# Nanobody variants against ribosome-binding factor A

Our target is ribosome-binding factor A from Chloroflexota: MGRVRGINQKRVAERLHLSIASLISSGMRDVRLNLVTVTHVNVDRELEHANVWVCAPSQGKDRSDQVLSALTGAAGFVRHELASKLKLRRIPQLHFHWDFTPDKAAQIEKIIDGISDSYEDSRVKGNS

Our starting nanobody, numbered sequentially along the chain, is: AVQLQASGGGFVQPGGSLRLSCAASGFTGIINIMGWFRQAPGKEREFVSAIIWFNGVTYYADSVKGRFTISRDNSKNTVYLQMNSLRAEDTATYYCAAKISTYLPSSGYRRKYYWGQGTQVTVSS

The two are predicted to dock like this:
Amino acid sequence: MGRVRGINQKRVAERLHLSIASLISSGMRDVRLNLVTVTHVNVDRELEHANVWVCAPSQGKDRSDQVLSALTGAAGFVRHELASKLKLRRIPQLHFHWDFTPDKAAQIEKIIDGISDSYEDSRVKGNS
Amino acid sequence: AVQLQASGGGFVQPGGSLRLSCAASGFTGIINIMGWFRQAPGKEREFVSAIIWFNGVTYYADSVKGRFTISRDNSKNTVYLQMNSLRAEDTATYYCAAKISTYLPSSGYRRKYYWGQGTQVTVSS
Repeated sequence: MGRVRGINQKRVAERLHLSIASLISSGMRDVRLNLVTVTHVNVDRELEHANVWVCAPSQGKDRSDQVLSALTGAAGFVRHELASKLKLRRIPQLHFHWDFTPDKAAQIEKIIDGISDSYEDSRVKGNS
Repeated sequence: AVQLQASGGGFVQPGGSLRLSCAASGFTGIINIMGWFRQAPGKEREFVSAIIWFNGVTYYADSVKGRFTISRDNSKNTVYLQMNSLRAEDTATYYCAAKISTYLPSSGYRRKYYWGQGTQVTVSS
């Protein structure tokens, strides 16, 4: 039961990966999506939600936010295109995330070290 | 509220071993990166190790390569640091840190960095 469910999740994730990658590379005209690569996809047990990881060459501090904003704003378009290409009962809701996998530990340290600056509770008025 | 709870510190002789753990809780969403930093008295905080959550790729500071191993348990939102062949210069407060994407129904994902309280590691004869 769990084994069969896991195989179905992997198959759906693989199909989504290939189709989304193809769509981003050749089917979308948003300049914010230039050179964007889909690196990983997973889906939940119920096949209702899919997580999609992306990366792109660095072009400043806002690149990841710009890419994620573009993909999130286009999620309806992406799901519509996937529905026409894939023979799934329903296309999962898409959640886009940035792939922070750098080549060197110094890049990871730099990413994490930025948190010393500001994202602790002392800057947010709400509960944390 | 997002919380990082670190534990496993202690007092150990040179050449000994300790295992630190850090559990993330208080959110709906995903962990992007978790890792460890350390700070000795009078010194600046330094990077120790990190792991990319979705693919398990690991990184280590040169000073700990071959002695420390970072790992994760995805089902428990927990990162571990196995510290072997401990030396006096490993004495420090060890902090876990994470970049976490939390889901807020009205605003989508919020991506922030979080720090734990730290756990003391003391390596002495």

Every structure and outcome here comes from comparing computed predictions, not from measurement.

## 1. I52D and Y113V

Predicted affinity after I52D and Y113V stands far below that of the parent, our starting design. There, Ile52 in CDR2 rests on target Phe100, and Tyr113 in CDR3 on target Ile115. The candidate has no reliable pose. A charge beside an aromatic ring and a shortened hydrophobic side chain could both hurt.

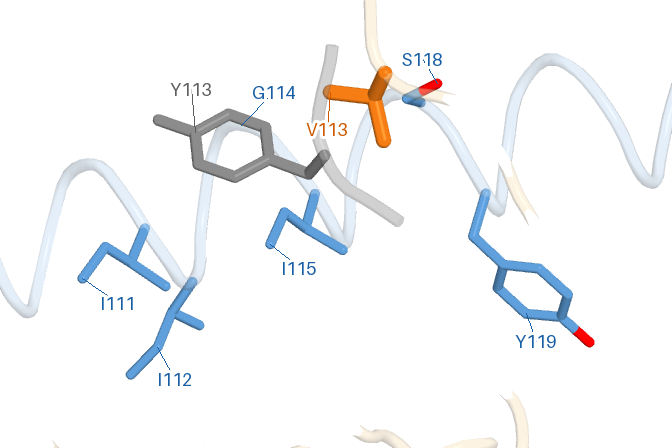
Y113V, old side chain gray and new orange, near target Ile111, Ile115 and Ser118 in blue. Only one of the repeated predictions is pictured each time, with dashes for its possible hydrogen bonds; the discussion ignores those that don't recur across predictions.

## 2. A50Y

Following A50Y, the target is predicted to be bound better than by the parent. Binder Ala50 makes no consistent contact, while tyrosine reaches Ile108 on a target helix, which binder Tyr59 stops touching. The ring plausibly fills space that a methyl group leaves empty. We carry A50Y forward.

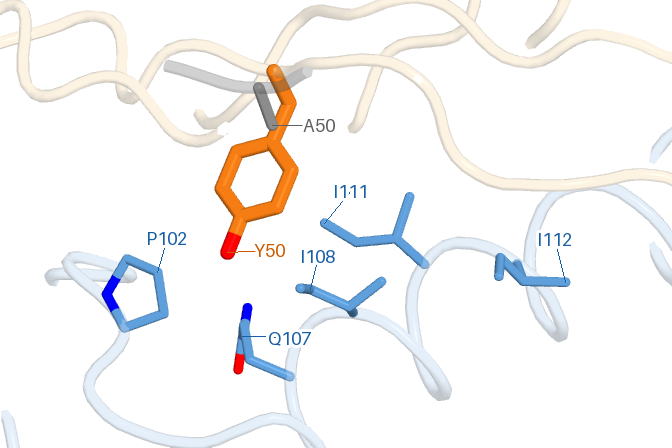
A50Y beside target Gln107, Ile108 and Ile111.

## 3. R110T

Incorporating R110T is expected to reduce affinity. Neither arginine nor threonine at this CDR3 position steadily touches the target, yet binder Asn32 loses its packing against target Phe100, and binder Tyr109 against target His97. The effect looks indirect, perhaps through loop shape.

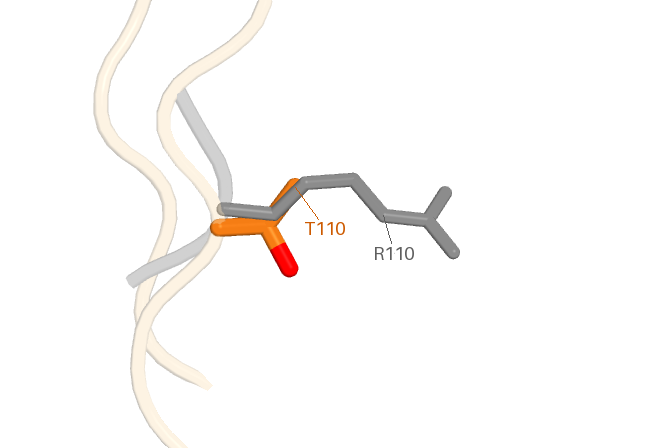
R110T, with no target residue near enough to draw.

## 4. F54L and Y113F

Next to the parent, the candidate with F54L and Y113F is predicted to bind about equally well. Leucine keeps the contacts of binder Phe54 with target His40, Trp53 and Asp99. Binder Phe113 keeps target Ile111 and adds Ile115 and Ser118, but binder Tyr109 loses its hydrogen bond to target His95. Gains and losses may cancel, and we keep the parent.

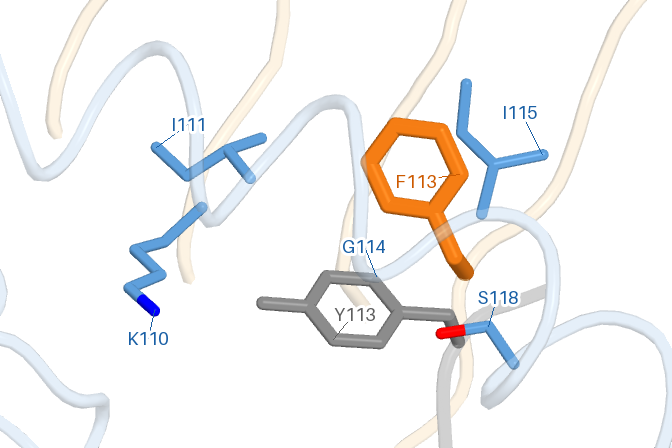
Y113F beside target Ile111, Ile115 and Ser118.

## 5. S107G and Y109W

So here's the deal with S107G and Y109W: predicted binding improves. Binder Trp109, like the tyrosine, hydrogen-bonds to target His95 and lies against His95 and His97, while binder position 107 stays out of contact. The pose shifts, bringing binder Ile33 and Tyr50 onto target Gln107, and binder Phe47 onto target Lys104. Glycine's flexibility or the larger ring could be responsible. Both edits go forward.

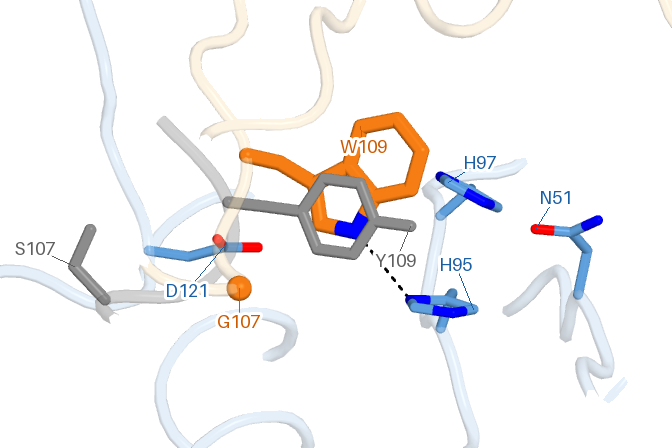
Y109W and S107G with target Asn51, His95 and His97.

## 6. V57S and R111I

V57S and R111I make for a far looser binder than the parent, by prediction. Binder Arg111 lies against target Leu68 and hydrogen-bonds to target His97 and the Phe96 backbone; isoleucine does none of this. Binder Ser57 only grazes target Thr101, where valine sits snugly. The pose moves too, and we cannot divide the cost between the edits.

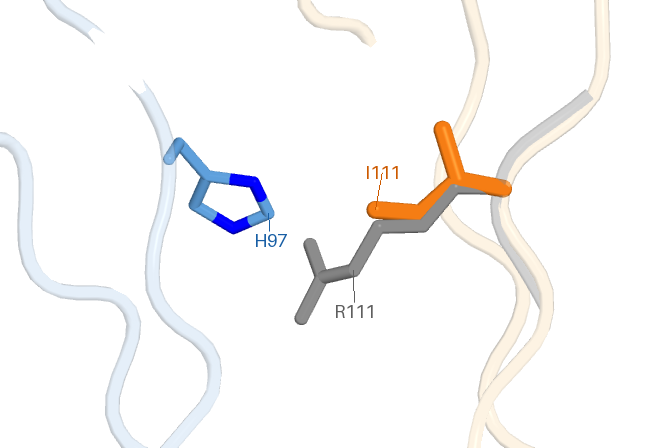
R111I near target His97, with the old binder laid onto the new pose.

## 7. I52S and R111M

Computed affinity after I52S and R111M falls far below the parent's, with no dependable pose to inspect. Serine offers less hydrophobic surface than binder Ile52 presents to target Phe100 and Thr101. Methionine, though long, cannot reproduce arginine's hydrogen bonds to the target strand. Either loss might matter.

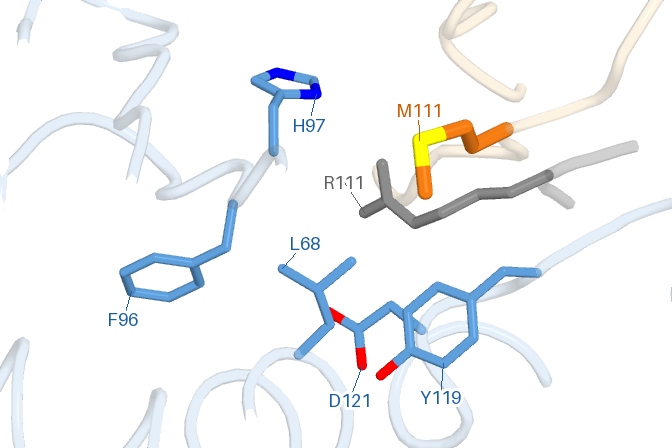
R111M near target Leu68, Phe96 and His97.

## 8. I52Y and F54R

Following I52Y and F54R, we expect the target to be bound far worse than by the parent. The candidate cannot be placed with confidence, so we reason from chemistry. Binder Tyr52 may crowd target Phe100, while binder Arg54 brings a charge where a neutral ring meets target His40, Trp53 and Asp99.

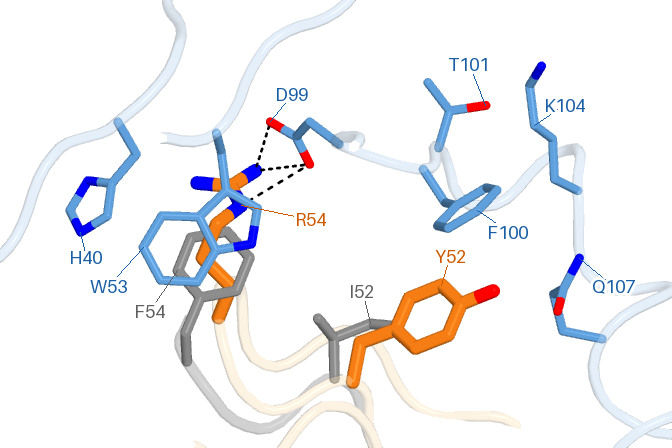
F54R and I52Y with target His40, Trp53, Asp99 and Phe100.

## 9. Y103F and W109L

Incorporating Y103F and W109L reduces predicted affinity. Without its hydroxyl, binder residue 103 loses a hydrogen bond to target Gln93, though the ring touches target His49 and His95. Binder Leu109 still meets target His95 but gives up that hydrogen bond and the His97 contact. Removing both polar groups may suit this polar strand surface poorly.

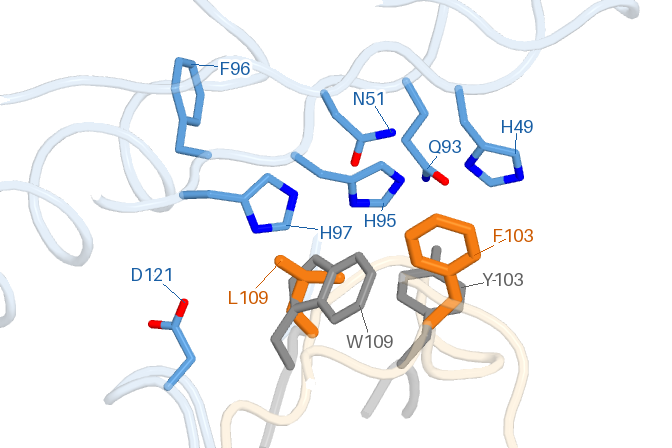
W109L and Y103F with target His49, Gln93, His95 and His97.

## 10. W109L and R111I

Next to the parent, the candidate with W109L and R111I shows about the same modelled binding. Binder Leu109 retains only packing against target His95, and binder Ile111 loses all of arginine's contacts. But the pose shifts: binder Asn32 hydrogen-bonds to target His97, and binder Ile30 and Ile33 reach target Asn51 and Ile111, respectively. These may compensate, so the arginine is not always essential. The parent stays.

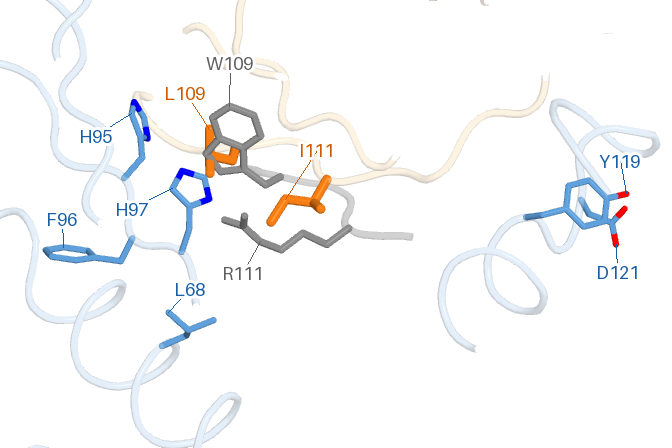
W109L and R111I with target Leu68, His95, Phe96 and His97.

## 11. I33E and F54Y

Here's the deal with I33E and F54Y: predicted binding is far worse. Binder Glu33 hydrogen-bonds to target Gln107, and binder Tyr54 to target Thr39 and Asp99. Yet binder residues 32, 33 and 52 all lose contact with target Phe100. The new hydrogen bonds apparently cannot pay for the lost hydrophobic packing.

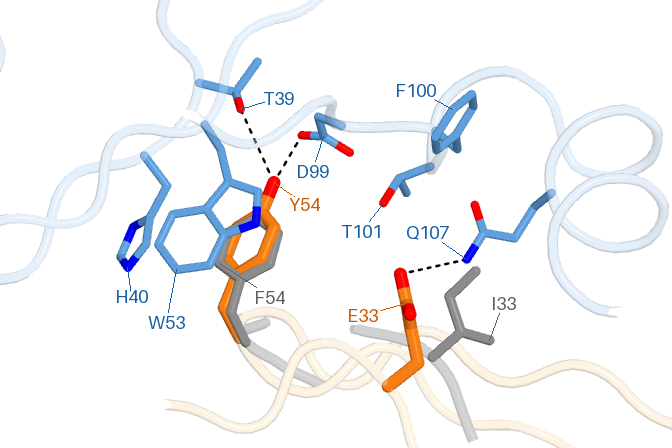
F54Y and I33E with target Thr39, Asp99, Phe100 and Gln107.

## 12. Y103F and G107Q

Y103F and G107Q are predicted to make a looser binder than the parent. Binder Tyr103 engages target Gln93 and His95, whereas phenylalanine here holds neither. Binder position 107 has no lasting contact before or after. This second setback involving Y103F suggests that the hydroxyl helps, although replacing glycine could also alter the loop.

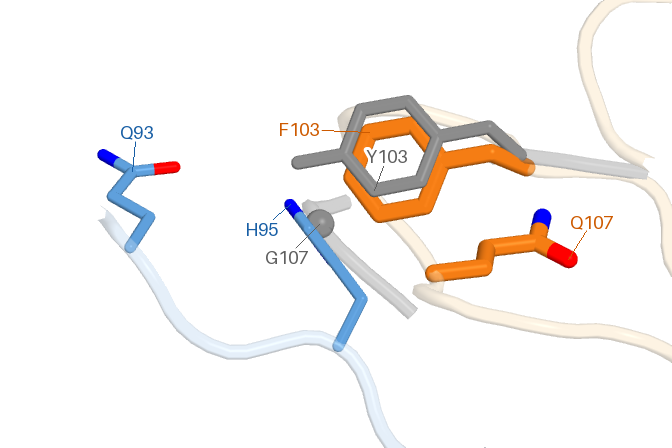
Y103F and G107Q with target Gln93 and His95.

## 13. I52N and Y113W

Modelled affinity after I52N and Y113W stands far below the parent's, and no trustworthy pose emerges. Asparagine puts a polar amide where isoleucine meets target Phe100. Tryptophan may fit poorly where binder Tyr113 hydrogen-bonds to target Gln107 and lies along target Lys110 and Ile111.

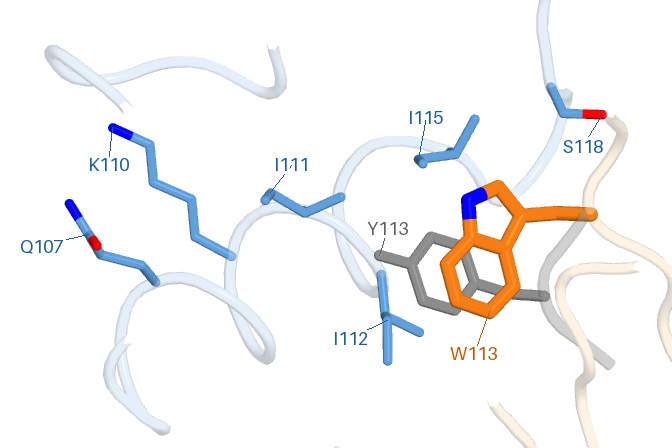
Y113W beside target Gln107, Lys110 and Ile111.

## 14. Y50E and R110Y

Following Y50E and R110Y, the target is predicted to be held far more weakly, and the pose is uncertain. In the parent, binder Tyr50 spans target Lys104, Gln107 and Ile108, a surface that glutamate probably covers poorly. Binder Arg110 has no steady contact, but candidate 3 warns us that replacing it can still cost.

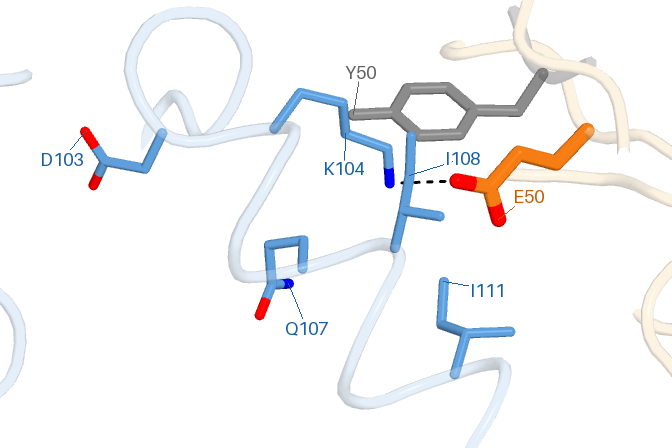
Y50E beside target Lys104, Gln107 and Ile108.

## 15. F54L and G107Y

Incorporating F54L and G107Y sharply reduces computed affinity, leaving no credible pose. Binder Phe54 sits against target His40, Trp53 and Asp99, contacts that leucine preserves in candidate 4. Suspicion therefore falls on binder Gly107: it has no steady target contact, but a bulky replacement may distort CDR3. This pair of edits cannot prove that.

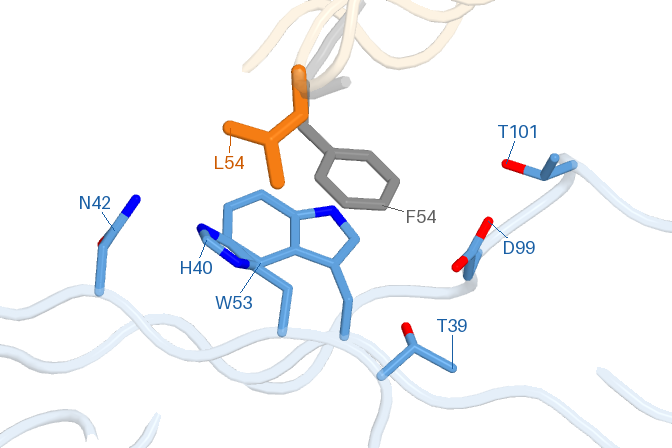
F54L near target His40, Trp53 and Asp99, with the candidate laid onto the parent's pose.

## 16. R110T

Next to the current parent, the R110T candidate is predicted to bind far worse. Again neither side chain steadily touches the target. This time its neighbour, binder Arg111, loses its hydrogen bonds to target Phe96 and His97. With this lone edit costly in two parents, we can infer that binder Arg110 helps arrange the loop.

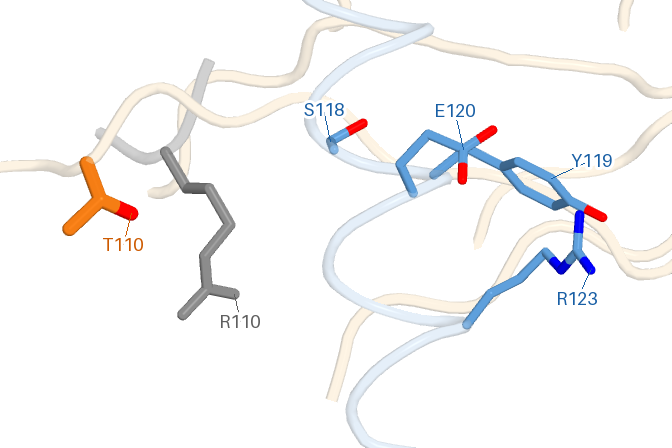
R110T with target Ser118, Tyr119, Glu120 and Arg123.

## 17. I33L and W109Y

So here's the deal with I33L and W109Y: the candidate is predicted to bind better. Binder Leu33 keeps target Phe100 and Gln107 and adds Ile111. In a shifted pose, the restored binder Tyr109 hydrogen-bonds to target Thr72 and the Phe96 backbone instead of His95, and rests against target His95 and Ser122. Leucine's different branching and tyrosine's hydroxyl may both contribute. We carry both forward.

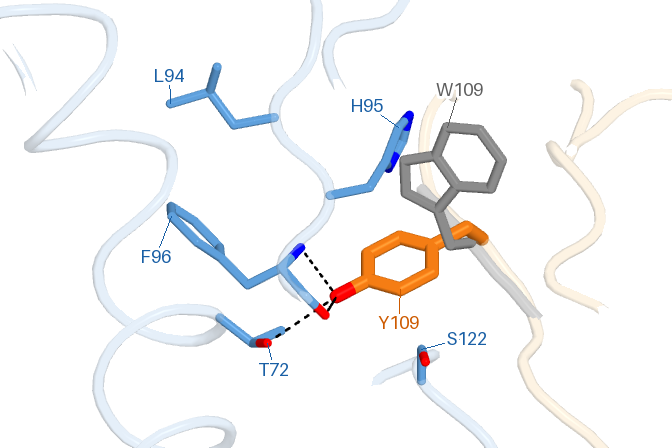
W109Y near target Thr72, His95, Phe96 and Ser122, with the old binder laid onto the new pose.

## 18. Y103W

Y103W is expected to make a far looser binder than the parent. Tryptophan still touches target His49 and His95, but lacks the hydrogen bond that binder Tyr103 now makes to target Asn51. The pose moves, and binder Asn32 and Tyr50 lose hydrogen bonds too. Tyrosine's size and hydroxyl seem better suited here.

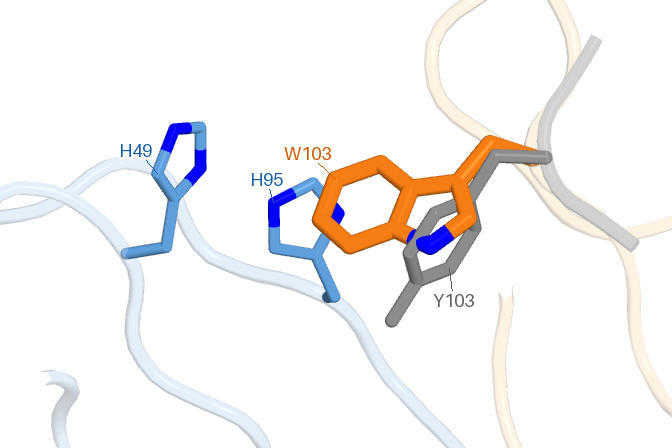
Y103W near target His49 and His95, with the old binder laid onto the new pose.

## What this target wants

Our best design is candidate 17, which differs from the start by I33L, A50Y and S107G. It has a confidently modelled interface and far better predicted binding.

Its sequence is: AVQLQASGGGFVQPGGSLRLSCAASGFTGIINLMGWFRQAPGKEREFVSYIIWFNGVTYYADSVKGRFTISRDNSKNTVYLQMNSLRAEDTATYYCAAKISTYLPSGGYRRKYYWGQGTQVTVSS

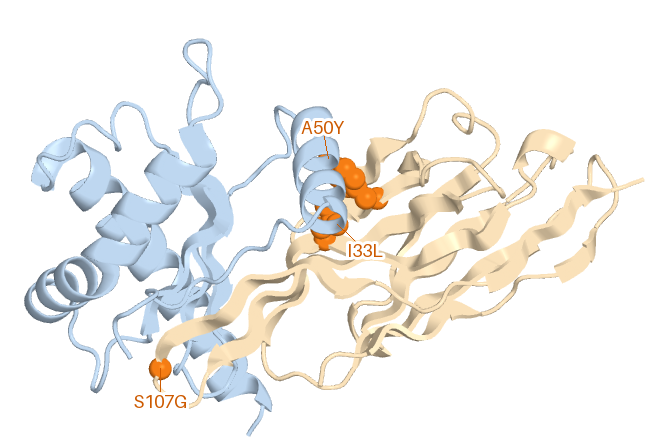
The whole final complex, target pale blue and binder pale orange, with side chains that differ from the start as orange spheres.

The predictions favor hydrophobic side chains around target Phe100, supplied by binder Leu33, Ile52 and Tyr50. Of the retained edits, only A50Y shows its benefit in isolation. Along the target helix from Lys104 to Ile115, the favored design lays aromatic rings: binder Phe37, Phe47, Tyr50, Tyr59, Tyr113 and Trp115.

On the target's strands, the predictions favor rings that also hydrogen-bond, as binder Tyr103 and Tyr109 do, and a hydrophobic binder residue 54 against target Trp53. Binder Arg111 adds hydrogen bonds, though one candidate manages without it. Binder Arg110, and more tentatively Gly107, appear worth keeping despite having no steady target contact.

The predictions disfavor tryptophan at binder position 103 and threonine at 110. On the weaker evidence of paired edits, they also disfavor glutamate at binder positions 33 and 50, phenylalanine at 103, and polar or bulky replacements for Ile52.